# Designing a minibinder for a CN hydrolase domain

How can a small protein cover a patch of greasy side chains while also satisfying the charges and backbone groups scattered among them? That is the problem posed by this site on a CN hydrolase domain-containing protein from Gammaproteobacteria. Every structure and binding outcome here is computed, and none is measured.

Target sequence: MKVELAQIKGRDGDTAYNLTRALEVIATCAVDTELLILPETYITGFPTKDNIAILAEPLNGPSIQSLHAAAKARNISVAVGFAEVCDGRYFNTSLGR

Starting binder, 69 residues: SLVIHRAPMTDEMYDQLEKADTPEGKKKMDEMIKEVGKKSPEMGEIMEMMKKGFSPRSVIWFLLAILNS

The binder lays a short strand alongside a target strand and rests its helices on the neighboring surface. All mutations are in the binder. Each mutant is compared with the baseline, the best design so far.

## 1. Positions 8 and 14

What happens with leucine in place of Pro8 and serine in place of Tyr14?

Result: Predicted affinity is about the same, so the baseline stays. On the strand, Leu8 keeps proline's contact with target Phe91 and adds target Arg89. In the first helix, serine gives up tyrosine's packing against target Thr48, Lys49 and Ile52, suggesting that this ring is dispensable. Binder Ser55 also loses its hydrogen bond to target Glu40.

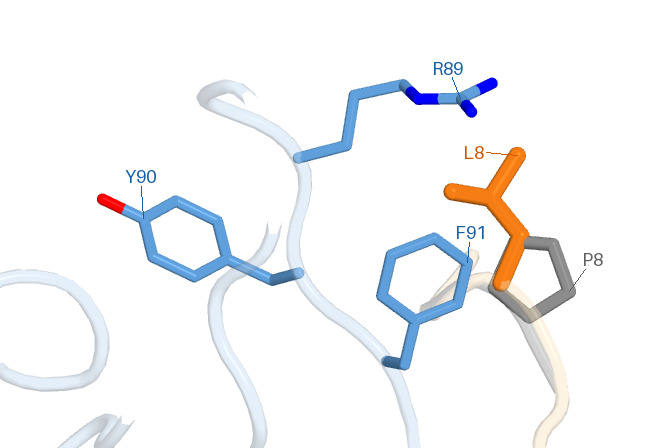
Leucine in place of Pro8 near target Arg89, Tyr90 and Phe91, with the old side chain gray, the new one orange and target residues blue. These views use one predicted model apiece and draw its polar contacts as dashes; a bond that most other predictions lack is treated as absent in the text.

## 2. Positions 3 and 7

How does the binder fare with isoleucine in place of Val3 and leucine in place of Ala7?

Result: The modelled interaction gets weaker. Like valine, Ile3 only grazes the target, and Leu7 keeps the strand's backbone hydrogen bond to target Asn92. The added bulk may shift the fit, since binder Ser55 and Trp61 each lose a hydrogen bond, but the cause is unclear.

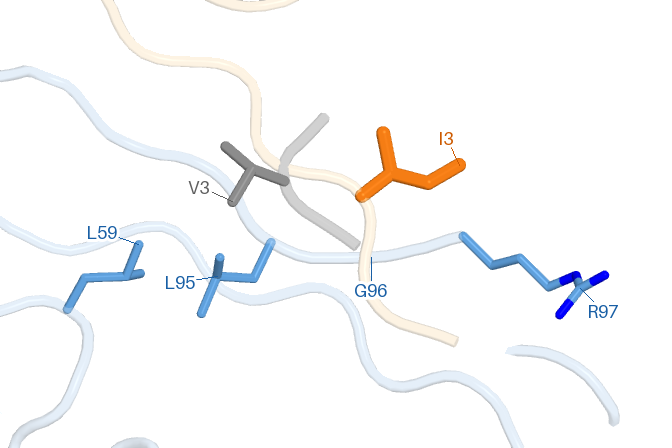
Isoleucine in place of Val3 near target Leu59, Leu95, Gly96 and Arg97.

## 3. Positions 6 and 14

What about lysine in place of Arg6, with serine in place of Tyr14?

Result: The pair is predicted to be harmless, and the baseline stands. Lysine preserves the positive charge, the salt bridge to target Glu84 and the packing on target Phe91. Ser14 again sheds tyrosine's contacts without evident cost.

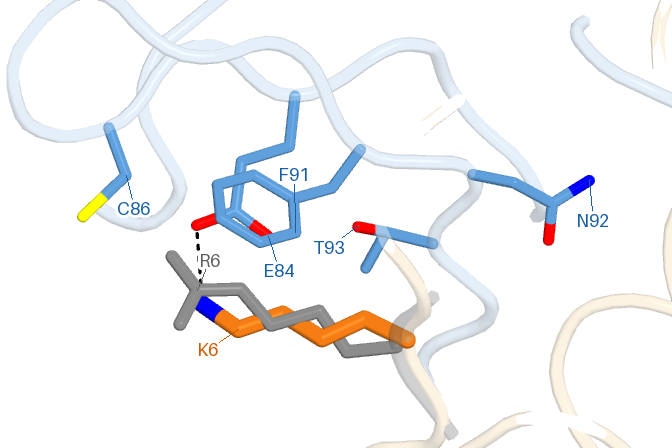
Lysine in place of Arg6 near target Glu84, Phe91 and Thr93.

## 4. Positions 8 and 57

What follows from alanine in place of Pro8 and phenylalanine in place of Arg57?

Result: Predicted affinity decreases. Ala8 still touches target Phe91. Arg57, in the last helix, both leans on target Phe46 and forms a salt bridge with target Glu40. Phenylalanine packs against target Phe46 and Pro47 but has no charge to offer the glutamate, which is the likelier problem.

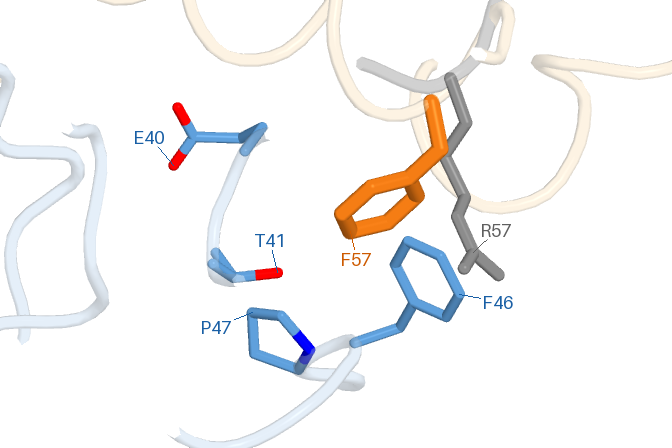
Phenylalanine in place of Arg57 near target Glu40, Phe46 and Pro47.

## 5. Positions 2 and 57

How does arginine in place of Leu2 combine with lysine in place of Arg57?

Result: The combination is computed to be unfavorable. Arg2 gains a backbone hydrogen bond to target Gly96, which leucine only brushes. Lys57 stays against target Phe46 but, despite its charge, loses the bridge to target Glu40. Arginine's longer reach and forked tip may be needed there.

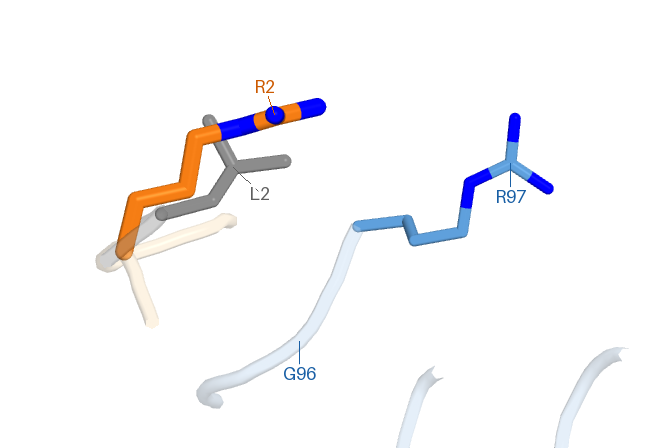
Arginine in place of Leu2 near target Gly96 and Arg97.

## 6. Positions 5 and 53

What comes of glutamine in place of His5 and leucine in place of Gly53?

Result: These mutations are predicted to diminish binding. Gln5 retains the backbone pairing with target Ser94. At the end of the third helix, Leu53 packs against target Leu5 and Gln7 but loses glycine's backbone hydrogen bond to that glutamine. Glycine may allow a turn that leucine strains.

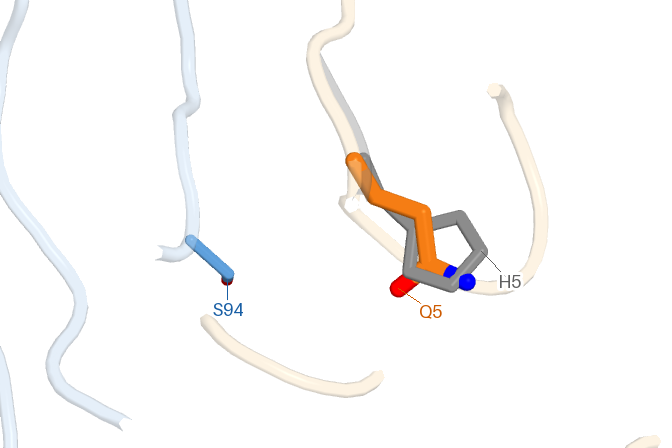
Glutamine in place of His5 beside target Ser94.

## 7. Positions 17 and 61

What happens with tyrosine in place of Leu17 and threonine in place of Trp61?

Result: The modelled interaction weakens. Tyr17 keeps leucine's contact with target Phe46 and adds a hydrogen bond to target Asn92. Trp61, in the last helix, spreads across target Thr41, Phe46, Pro47 and Gly81 through Ala83, and hydrogen bonds to target Asn92 and Thr93. Threonine scarcely reaches the target and probably leaves a hollow.

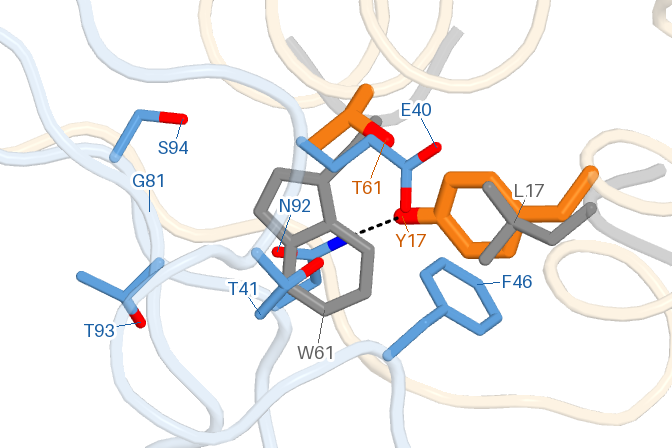
Threonine in place of Trp61 and tyrosine in place of Leu17, near target Thr41, Phe46, Gly81 and Asn92.

## 8. Positions 6 and 8

What about tyrosine in place of Arg6 and alanine in place of Pro8?

Result: Predicted binding holds about level, leaving the baseline in place. Tyr6 loses the salt bridge to target Glu84 but packs against target Phe91 and Thr93, while Ala8 keeps its Phe91 contact. This bridge seems replaceable. Alanine's acceptance here also strengthens the suspicion that position 57 explains mutant 4.

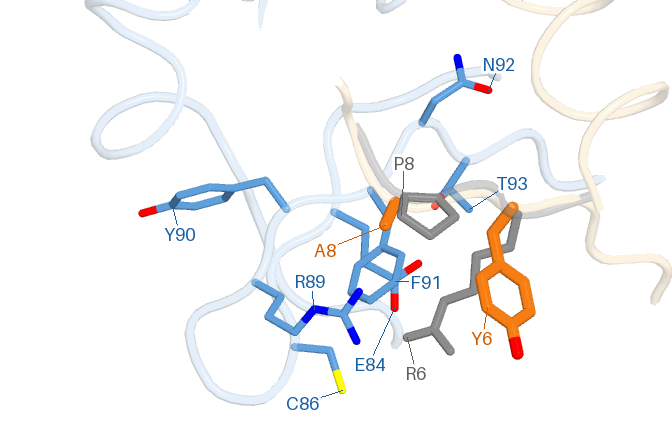
Tyrosine in place of Arg6 and alanine in place of Pro8, near target Glu84, Phe91 and Thr93.

## 9. Positions 14 and 57

How does the binder fare with leucine in place of Tyr14 and lysine in place of Arg57?

Result: The pair is predicted to be harmful. Of tyrosine's partners, Leu14 keeps only target Lys49, and Lys57 again misses target Glu40. Since even serine is tolerated at position 14, the lost bridge is the more plausible cause.

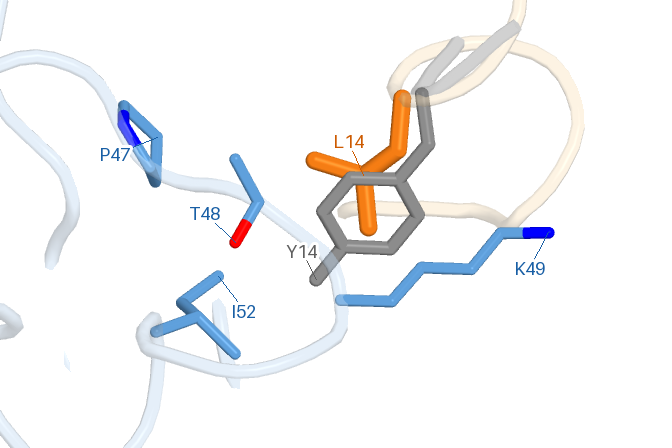
Leucine in place of Tyr14 near target Thr48, Lys49 and Ile52.

## 10. Positions 17 and 61

What follows from tryptophan in place of Leu17 and leucine in place of Trp61?

Result: Predicted affinity falls. Trp17 simply keeps the contact with target Phe46. Leu61 touches target Glu40 and Phe46 but loses most of tryptophan's packing, and binder Arg57 loses its salt bridge. Being hydrophobic is apparently not enough at position 61, where the broad ring seems to matter.

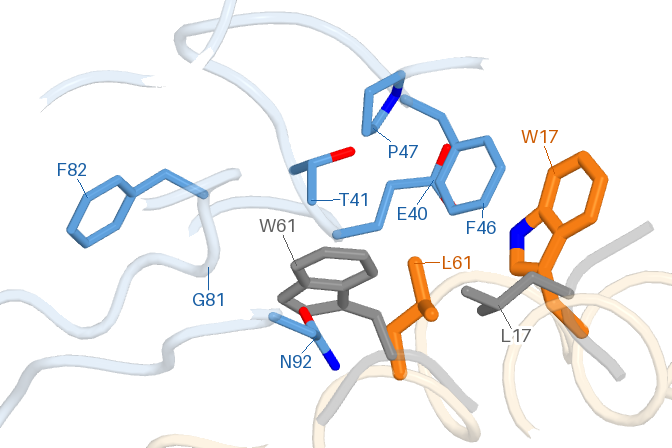
Leucine in place of Trp61 and tryptophan in place of Leu17, near target Glu40, Phe46 and Asn92.

## 11. Positions 1 and 54

What comes of aspartate in place of Ser1 and glutamate in place of Phe54?

Result: Together they are computed to be unfavorable. Asp1, like serine, only skims target Arg97. Phe54 sits in a loop and nestles among target Leu5, Ala6, Ile37, Leu38 and Pro39, of which glutamate keeps only Pro39. A charge probably suits this greasy patch poorly.

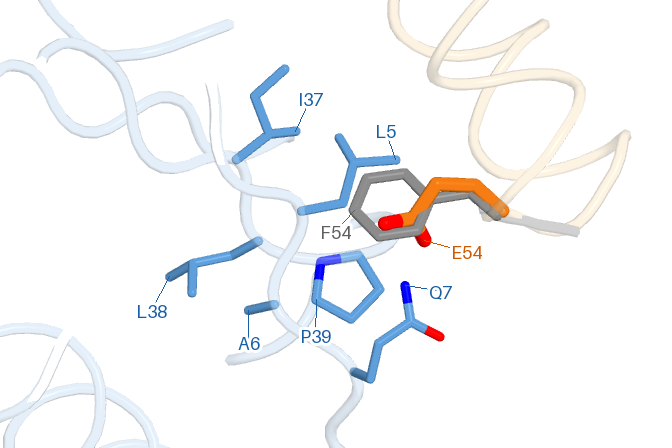
Glutamate in place of Phe54 near target Leu5, Ile37 and Pro39.

## 12. Positions 2 and 57

How does valine in place of Leu2 combine with leucine in place of Arg57?

Result: The modelled interaction gets weaker. Val2 stays as loosely engaged as leucine. Leu57 retains target Phe46 but cannot pair with target Glu40. Phenylalanine, lysine and leucine all keep that packing and lose that bridge, which points to the bridge as arginine's key contribution.

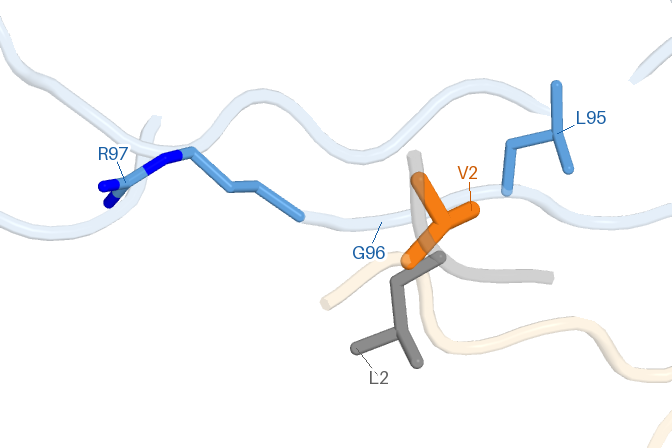
Valine in place of Leu2 near target Leu95, Gly96 and Arg97.

## 13. Positions 2 and 12

What happens with proline in place of Leu2 and lysine in place of Glu12?

Result: Predicted affinity increases, and this mutant becomes the baseline. Pro2 settles against target Arg97, which leucine merely grazes, and its rigid ring may steady the start of the chain. Position 12, in the first helix, has no lasting target contact before or after, though its charge reversal could act indirectly. Neither mutation can be credited alone.

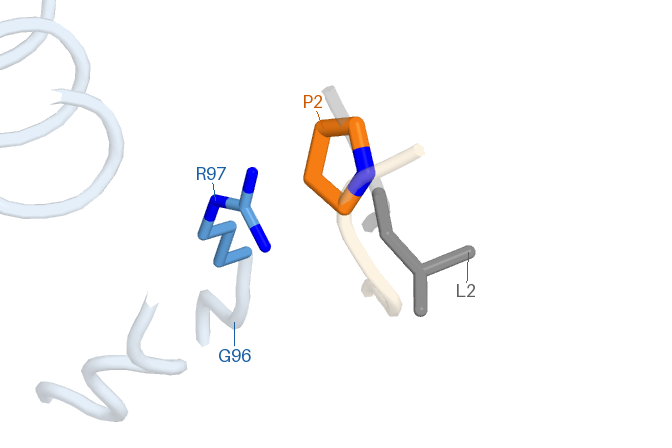
Proline in place of Leu2 near target Gly96 and Arg97.

## 14. Positions 2 and 42

What about asparagine in place of Pro2 and tyrosine in place of Glu42?

Result: The pair is predicted to diminish binding sharply. Asn2 trades packing on target Arg97 for a backbone hydrogen bond to target Gly96. In the third helix, Tyr42 only brushes target Met1, as glutamate does, and target Val3. Farther away, binder Trp61 loses contact with target Phe46 and its bond to target Thr93, while binder Ser55 releases target Glu40. The wider fit may be disturbed, by either mutation.

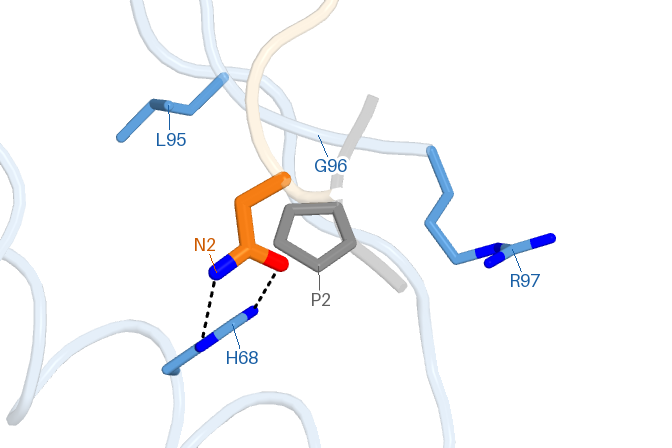
Asparagine in place of Pro2 near target Leu95, Gly96 and Arg97.

## 15. Positions 6 and 55

What follows from lysine in place of Arg6 and proline in place of Ser55?

Result: Predicted affinity decreases. Lys6 keeps the bridge to target Glu84, as in mutant 3, so suspicion falls on Pro55, which lacks serine's hydroxyl for target Glu40. Yet mutants 1 and 3 lose that hydrogen bond harmlessly, so proline may also constrain the loop leading into the last helix.

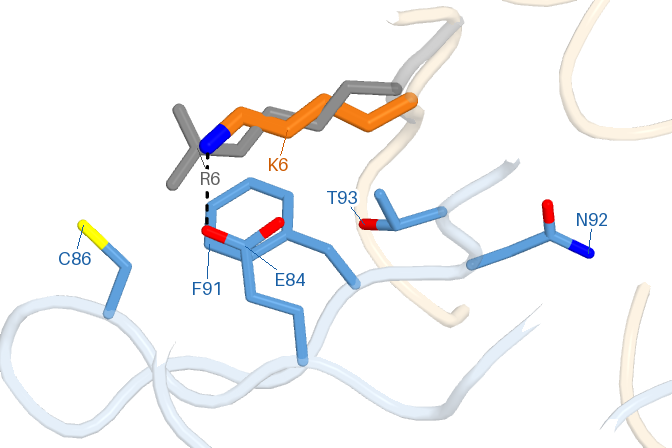
Lysine in place of Arg6 near target Glu84, Cys86 and Phe91.

## 16. Positions 4 and 43

How does the binder fare with lysine in place of Ile4 and glutamate in place of Met43?

Result: The pair is predicted to boost binding and is carried into a new baseline. Position 4 exchanges packing on target Leu95 for a backbone hydrogen bond to target Ser94, while binder Pro2 takes up the Leu95 contact. Better strand pairing may explain the gain, though that bond does not use lysine's charge. Position 43, in the third helix, stays clear of the target, and its contribution is unknown.

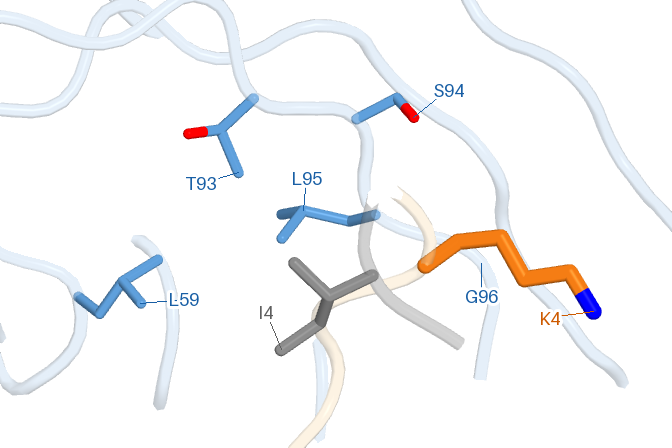
Lysine in place of Ile4 near target Thr93, Ser94 and Leu95.

## 17. Positions 5 and 55

What comes of tyrosine in place of His5 and proline in place of Ser55?

Result: The modelled interaction weakens. Tyr5 keeps the backbone bond to target Ser94 and adds packing against it. Pro55 again loses the bond to target Glu40. As the mutation shared with mutant 15, proline is the likelier cause.

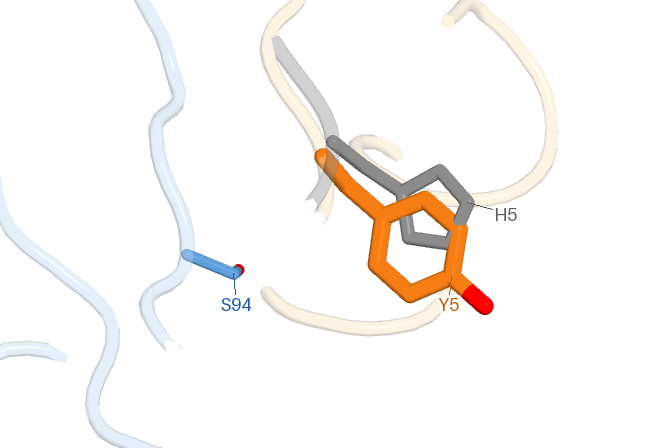
Tyrosine in place of His5 beside target Ser94.

## The final design

Mutant 16 is the best overall, carrying Pro2, Lys4, Lys12 and Glu43. Its interface is modelled with confidence, and its predicted binding is far stronger than the starting binder's.

Final sequence: SPVKHRAPMTDKMYDQLEKADTPEGKKKMDEMIKEVGKKSPEEGEIMEMMKKGFSPRSVIWFLLAILNS

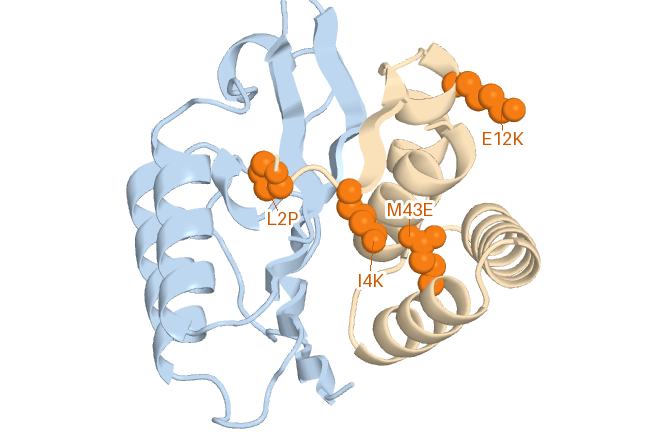
The final complex, with the target pale blue, the binder pale orange and side chains that differ from the start as orange spheres.

## What this target wants

The predictions favor a binder whose opening residues pair through their backbone with target Tyr90, Asn92, Ser94 and Gly96. They favor proline at binder position 2 and lysine at 4, although each arrives with a partner mutation away from the interface. Binder positions 6, 8 and 14 accept varied side chains.

The rest of the interface appears to depend on binder Phe54 covering the greasy patch around target Leu5 and Ile37, Trp61 filling the space between target Phe46 and Asn92, and Arg57 bridging to target Glu40. Glycine at 53 and serine at 55 seem to suit the turn between the helices. Since every mutant carries paired mutations, these assignments remain inferences, but the predictions argue against a charge at 54, proline at 55, a smaller side chain at 61 and replacing the arginine at 57, even with lysine.